Biochemist: The target is the sulfur relay protein TusD/DsrE from Marinomonas: MNYSLFITGSPTASRACHTALDFAEALLSDGAHQIHGVFFYEEAVAIANALAMPPRDECNIRNEWVAFAKQHSVPLYICIAAALRRGELNEAEAKRHEVANHNLAEGFLLEGLGSLISLTSESDRMMRFK

The starting minibinder is: SAIRALIELLQSQPFRESIDIEVIDKDGNIRDITVRYLPDGRFYVNGQSYSIEEFEEVYGDVFDAN

This is the structural model for those sequences.
């Protein structure tokens, strides 16, 4: 079956990003299912902030999501409006807004809500974690 | 199956906290699921207690398309 994930809970104030990753790993473990994409919205966009540095003895949930996405060829989408409102920019958006720096981590793609709608319609189920 | 993945995740958690999931189908219909794995091996789902077999039977179609 085809699935997509929709995550809105903050990686620092909620277990949503952690629970969603554990679910995704279990779901794909038997090779019978696919995840078309993972869409991070609201506070969950913080997952892609390359400047967020957890203590070395803690899990880096961003790095785990990027590793998962690479292993399974699953795109990681970050809502562009939510990201920009929260100070997360890629190189293109930094240029467009005439600012010197950008902080969107490698492995994440800025997308509009149209991508969320496409994921919903293209999947048998979408699972939202909050 | 997706419900088996959820069961595996719930059984592996050291804290046995509730998980809140919204499941959205192709038509945009939403099912809200709150689930917790209990010490006695049962699942507390949306205010009711289920064995693992009952949970899969009642909620299988929510997570897995037929």
């Amino acid at each position: 079956m085809n699935y997509s994930l929709f995550i809105t809970g903050s990686p620092t104030a909620s277990r949503a990003c952690h629970t969603a990753l554990d679910f995704a790993e279990a779901l794909l473990s038997d090779g019978a299912h696919q995840i078309h994409g993972v869409f991070f919205y609201e506070e969950a966009v913080a997952i892609a902030n390359a400047l967020a540095m957890p203590p070395r003895d803690e899990c880096n949930i961003r790095n785990e999501w990027v590793a998962f996405a690479k292993q399974h060829s699953v795109p990681l989408y970050i809502c562009i409006a939510a990201a920009l409102r929260r100070g997360e920019l890629n190189e293109a958006e930094a240029k467009r807004h005439e600012v010197a720096n950008h902080n969107l981590a490698e492995g994440f793609l800025l997308e509009g809500l149209g991508s969320l709608i496409s994921l919903t319609s293209e999947s048998d189920r979408m699972m939202r974690f909050k | 199956s997706a419900i088996r993945a959820l069961i595996e995740l719930l059984q592996s958690q050291p804290f046995r906290e509730s998980i809140d999931i919204e499941v959205i189908d192709k038509d945009g219909n939403i099912r809200d699921i709150t689930v917790r794995y209990l010490p006695d091996g049962r699942f507390y789902v949306n205010g009711q207690s289920y064995s693992i077999e009952e949970f899969e039977e009642v909620y299988g179609d929510v997570f897995d398309a037929n």

Structural biologist: Every structure and outcome here is a computed prediction, not a measurement.

Biochemist: What does D61S do to the binder?

Structural biologist: D61, in helix 2, hydrogen-bonds through its backbone to target R125. The candidate scores level with the start, which remains the working design. Serine keeps the bond, presumably because it needs no particular side chain.

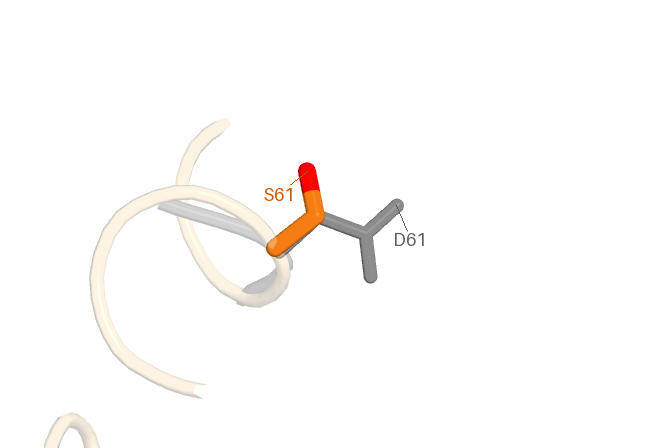
D61S, with the old side chain gray and the new one orange; target residues, otherwise blue, are too distant to appear. Each close-up shows one of several predicted models, with close polar atoms joined by dashes; the text counts only contacts that most of the models share.

Biochemist: And I21L, in strand 1?

Structural biologist: I21 rests against target M127 and F129. The prediction hardly moves, and the change is dropped. Leucine only grazes target R128 and F129, suggesting that snug packing here is dispensable.

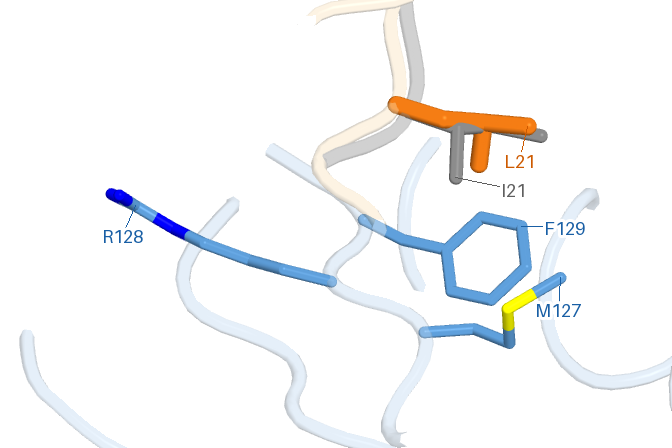
I21L beside target M127, R128 and F129.

Biochemist: What about L6E, E22K and A65L together?

Structural biologist: L6 in helix 1 contacts target F23, and loop residue A65 contacts target M1. E22 in strand 1 pairs backbones with target R128 and forms salt bridges to it and K130. The predicted loss is large, with no reliable placement of the binder. Charge beside an aromatic ring and reversed salt bridges are both plausible causes.

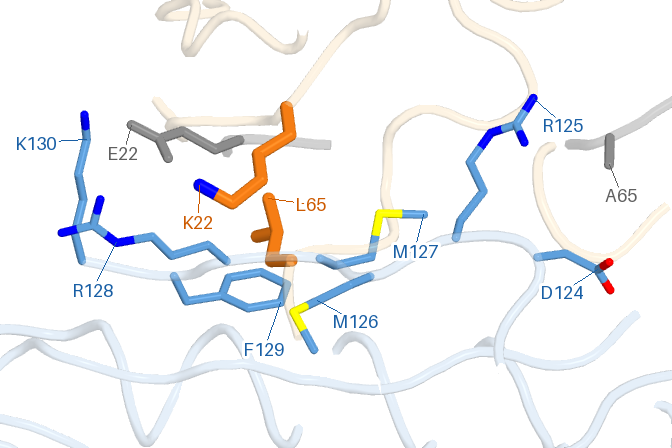
E22K and A65L overlaid on the earlier pose, with target D124 through K130.

Biochemist: How does L6F fare alone?

Structural biologist: L6 lies against target F23, and this candidate ties with the working design, so it isn't kept. Phenylalanine preserves that contact, though binder I21 loses target M127. Either hydrophobic side chain seems acceptable.

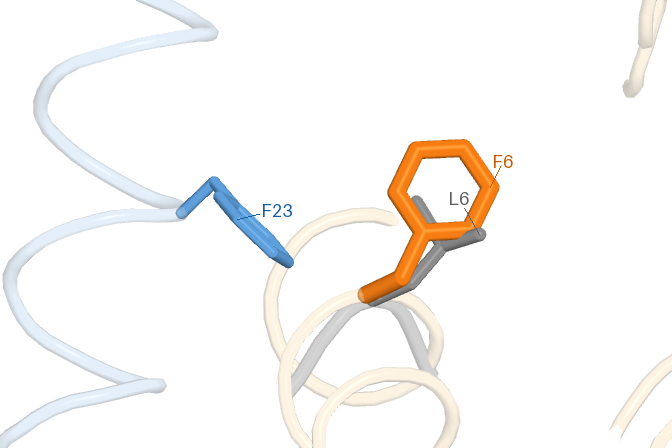
L6F beside target F23.

Biochemist: What about A2Y, L9F and D20E?

Structural biologist: In helix 1, A2 meets target Y3, and L9 meets target D22 and F23. D20 in strand 1 skims target R128 through K130. The candidate scores far below the working design, and its position is uncertain. The two new rings may crowd the helix's contact face.

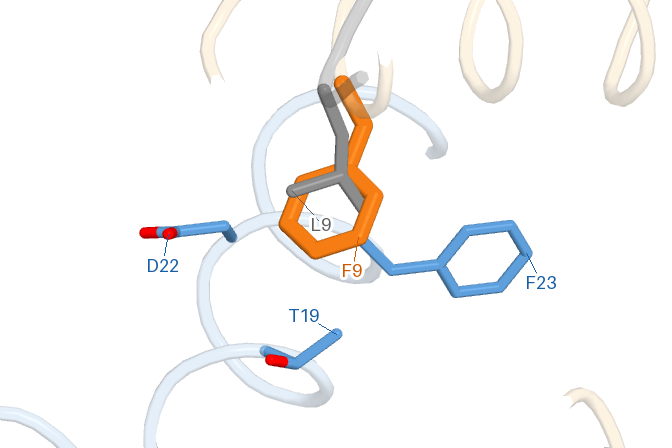
L9F overlaid on the earlier pose, near target T19, D22 and F23.

Biochemist: And L6Y, E8K and V62I?

Structural biologist: L6 contacts target F23, nearby E8 brushes target A26, and V62 in helix 2 bonds through its backbone to target R125. The trio underperforms heavily in silico. I62 keeps its bond, while K8 packs against target A26 and hydrogen-bonds to target S29. But Y6 scarcely reaches target F23, and binder L9 and I19 lose their packing on target F23 and T19, respectively. That lost packing probably outweighs the new contacts.

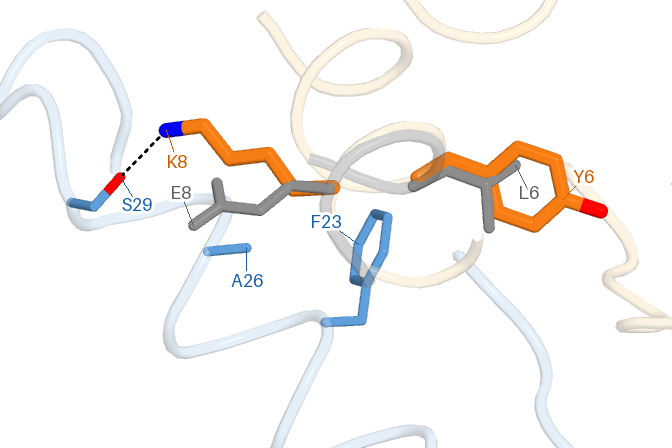
E8K and L6Y with target F23, A26 and S29.

Biochemist: What about L6F, I19V and A65P?

Structural biologist: L6, strand 1's I19 and A65 touch target F23, T19 and M1, respectively. This brings a predicted gain and becomes the working design. F6 holds its contact, V19 nearly lets go, and binder I21 loses target M127. P65 reaches target R125 as well as M1 and may stiffen the tail. L6F alone is neutral, so the other changes probably matter, but neither is isolated.

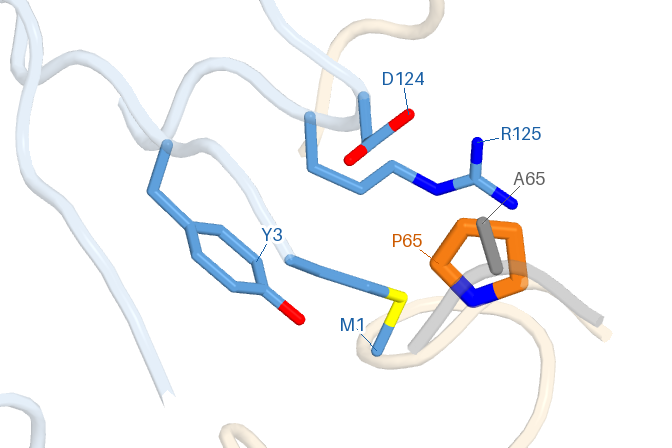
A65P with target M1, Y3, D124 and R125.

Biochemist: What happens with E22R, K26Y and D61L?

Structural biologist: E22 forms salt bridges with target R128 and K130. Loop residue K26 lies against target S123 and pairs with target D124's charge, and D61's backbone bonds to target R125. A large predicted loss follows, without a trustworthy model of the complex. Removing complementary charges at two sites could explain it.

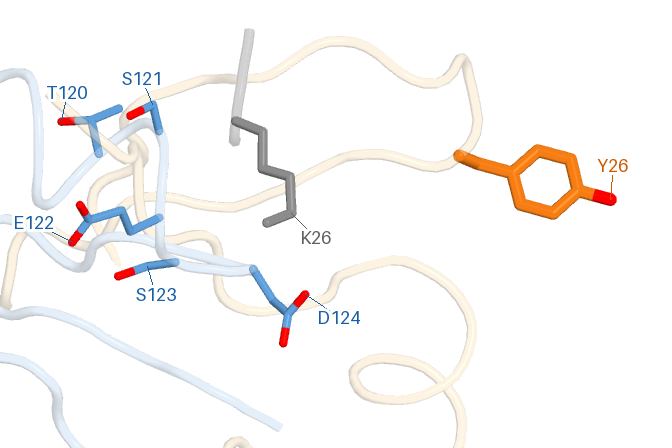
K26Y overlaid on the earlier pose, beside target T120 through D124.

Biochemist: And I24T, Q48E and S49E?

Structural biologist: I24 in strand 1 pairs backbones with target M126 and packs against it. Q48 and S49, in strand 4, have no lasting target contact. The candidate scores below the working design, yet those contacts are unchanged and don't explain it. Polar threonine may simply suit methionine less well.

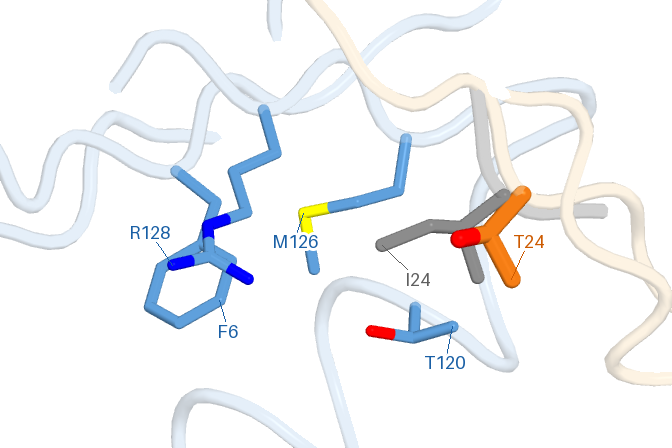
I24T among target F6, T120, M126 and R128.

Biochemist: How about S1T, V23T and F63S?

Structural biologist: The terminal S1 grazes target D30 and H33, and V23 in strand 1 sits against target R125 and M127. F63 in helix 2 shares that methionine and bonds through its backbone to target Y3. The candidate scores far lower, and no convincing arrangement emerges. Putting two polar groups beside target M127 probably undermines a hydrophobic cluster.

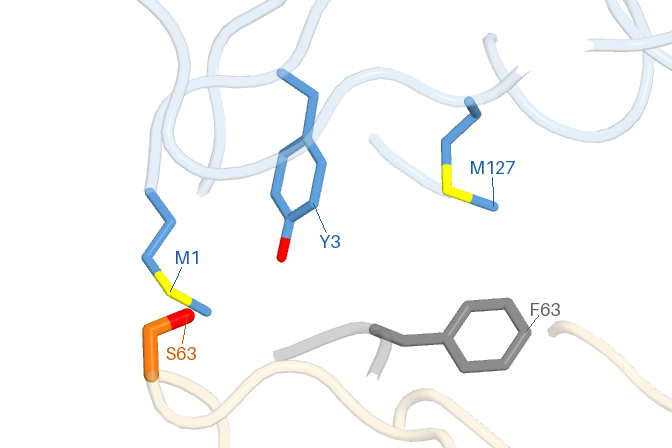
F63S overlaid on the earlier pose, with target M1, Y3 and M127.

Biochemist: What does D64L do?

Structural biologist: D64, in the tail loop, touches target M1 and hydrogen-bonds to target Y3. This single change causes a large predicted loss and leaves the binder's placement unresolved. Leucine's side chain cannot hydrogen-bond, which is the likely problem.

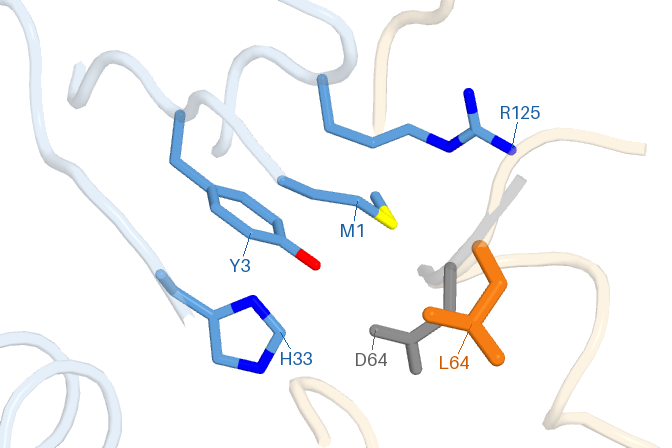
D64L near target M1, Y3, H33 and R125.

Biochemist: And K26S, F63I and P65L?

Structural biologist: K26 engages target S123 and D124, F63 target Y3 and M127, and P65 target M1 and R125. The combination greatly underperforms in silico, giving no dependable contacts to inspect. Losing the lysine's salt bridge, the aromatic ring or proline's rigidity could each contribute.

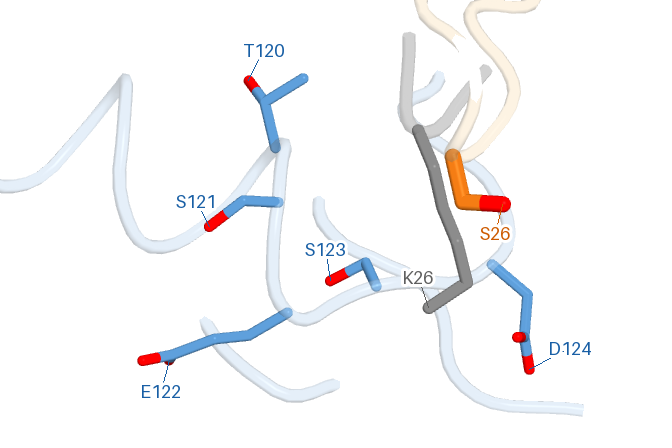
K26S beside target T120 through D124.

Biochemist: What about D64F?

Structural biologist: Again, D64 touches target M1 and bonds to target Y3. The result is a predicted loss. F64 settles on target F23 and L27, which binder A5 gives up. Binder A2 trades target Y3 for a backbone bond to target D30, and binder F6 gains target D22 and A26. The ring apparently displaces helix 1 without making up for the aspartate's bond.

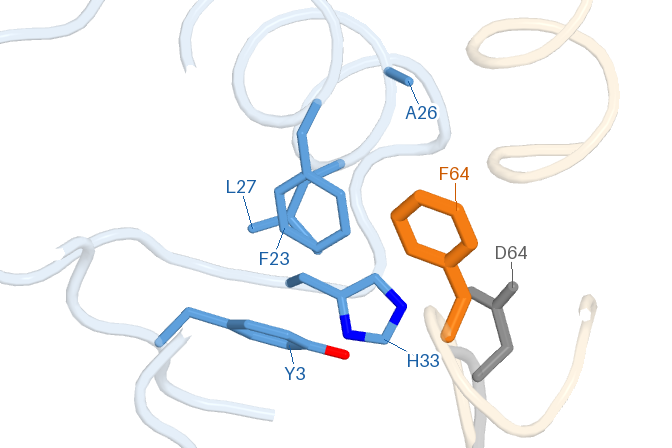
D64F with the old binder overlaid on the new pose, near target Y3, F23 and L27.

Biochemist: And E22V, V23Y and I24V?

Structural biologist: These strand 1 residues run along target R125 through R128, supplying backbone pairing, packing and E22's salt bridges. The candidate scores far below the working design and cannot be placed with confidence. Valine removes the charge at 22, and tyrosine may be too bulky at 23, but the effects can't be separated.

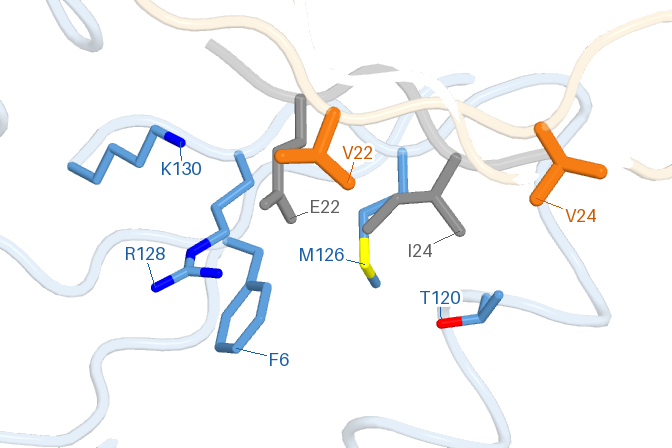
E22V and I24V overlaid on the earlier pose, with target M126, R128 and K130.

Biochemist: What does L9T do?

Structural biologist: In the working design, L9 touches target T19, D22 and F23. The candidate outperforms that design in silico and replaces it. T9 still packs against target D22 and F23 and adds a hydrogen bond to the latter's backbone. Binder D32 gains a salt bridge to target K130, while binder D64 leaves target M1. The new polar contacts plausibly account for the gain.

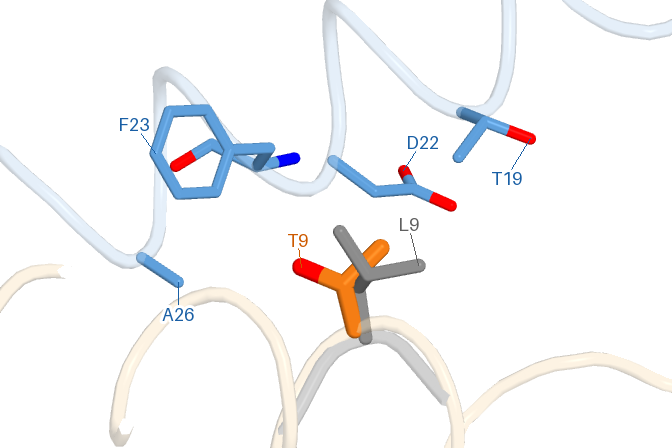
L9T with target T19, D22, F23 and A26.

Biochemist: How about T9L, K26P and P65A?

Structural biologist: T9 bonds to target F23, K26 lies against target S123 and D124, and P65 against target M1 and R125. This scores below the working design. L9 regains target T19 but lacks the hydrogen bond, P26 contacts target S121 and D124, and A65 loses target R125. Binder D64 recovers target M1, and binder D32's salt bridge goes. Undoing L9T probably explains part of the loss.

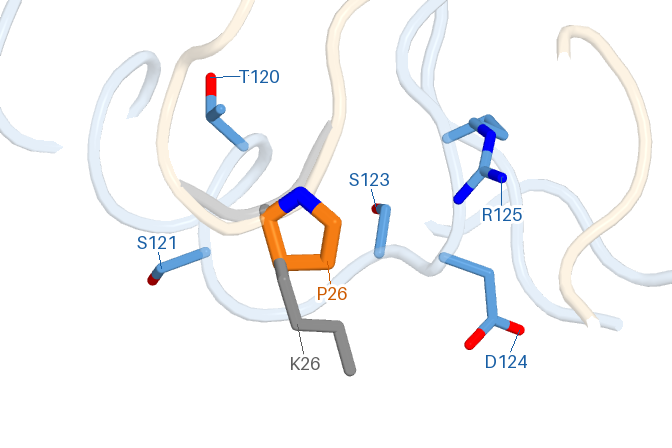
K26P near target S121, S123 and D124.

Biochemist: And K26R?

Structural biologist: K26 rests on target S123 and D124. The outcome is essentially a tie, so lysine stays. Arginine keeps that packing and adds a salt bridge to target D124 and a hydrogen bond to target S121's backbone. Binder D32 loses target K130, perhaps offsetting those additions.

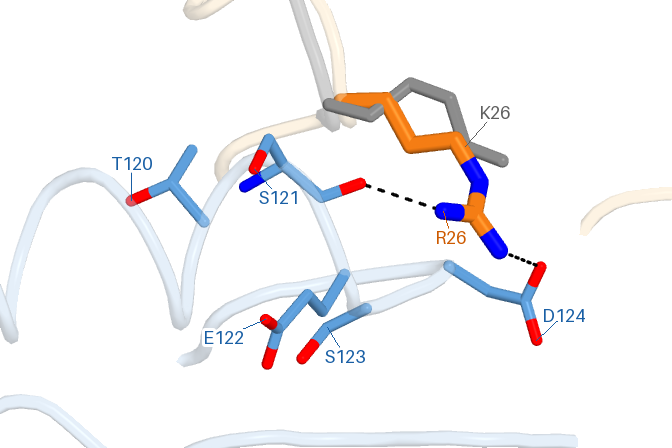
K26R with target S121, S123 and D124.

Biochemist: What about E22R, I24R and N66M?

Structural biologist: E22 pairs with the charges of target R128 and K130, I24 packs against target M126, and the terminal N66 brushes target M1. The candidate underperforms in silico. Backbone pairing survives, but R22 sits near the like-charged target R128, R24 loses its packing, and M66 makes no stable contact. Binder T9 gains target T19, while binder D32's salt bridge disappears. Repulsion and lost packing are the likely costs.

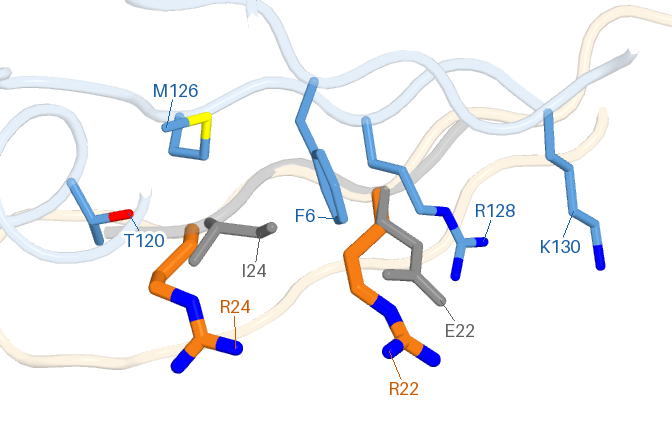
I24R and E22R beside target M126, R128 and K130.

Biochemist: Which design comes out best overall?

Structural biologist: The one carrying L6F, L9T, I19V and A65P scores above the start, with a confidently predicted interface: SAIRAFIETLQSQPFRESVDIEVIDKDGNIRDITVRYLPDGRFYVNGQSYSIEEFEEVYGDVFDPN

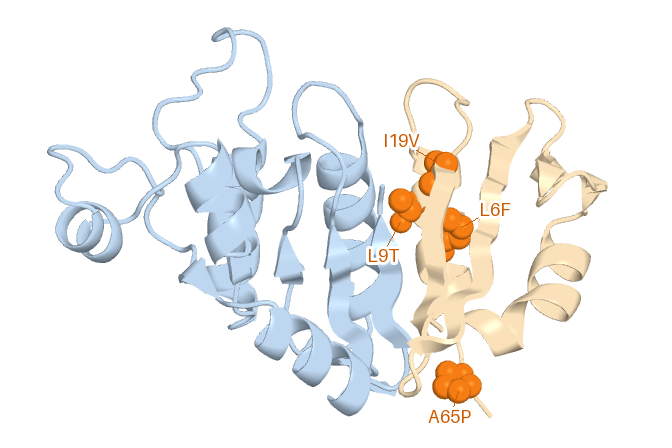
The whole final complex, with the target pale blue, the binder pale orange and the changed side chains as orange spheres.

Biochemist: So what does this target want from a binder?

Structural biologist: The predictions favor a binder strand paired with target M126 and R128, with an acid at 22 facing target R128 and K130, and aliphatic side chains at 23 and 24. Lysine or arginine at 26 suits target D124. On binder helix 1, they favor leucine or phenylalanine at 6 and threonine at 9 against target F23, with small alanines retained at 2 and 5. Toward the binder's tail, they favor F63 against target M127, D64 hydrogen-bonded to target Y3, and possibly proline at 65.

The clearest thing to avoid is a hydrophobic replacement for binder D64. The predictions also disfavor positive charge at binder position 22, polar groups at 6, 23, 24 or 63, and bulky rings at 2, 9 or 23, though that evidence comes only from combined changes.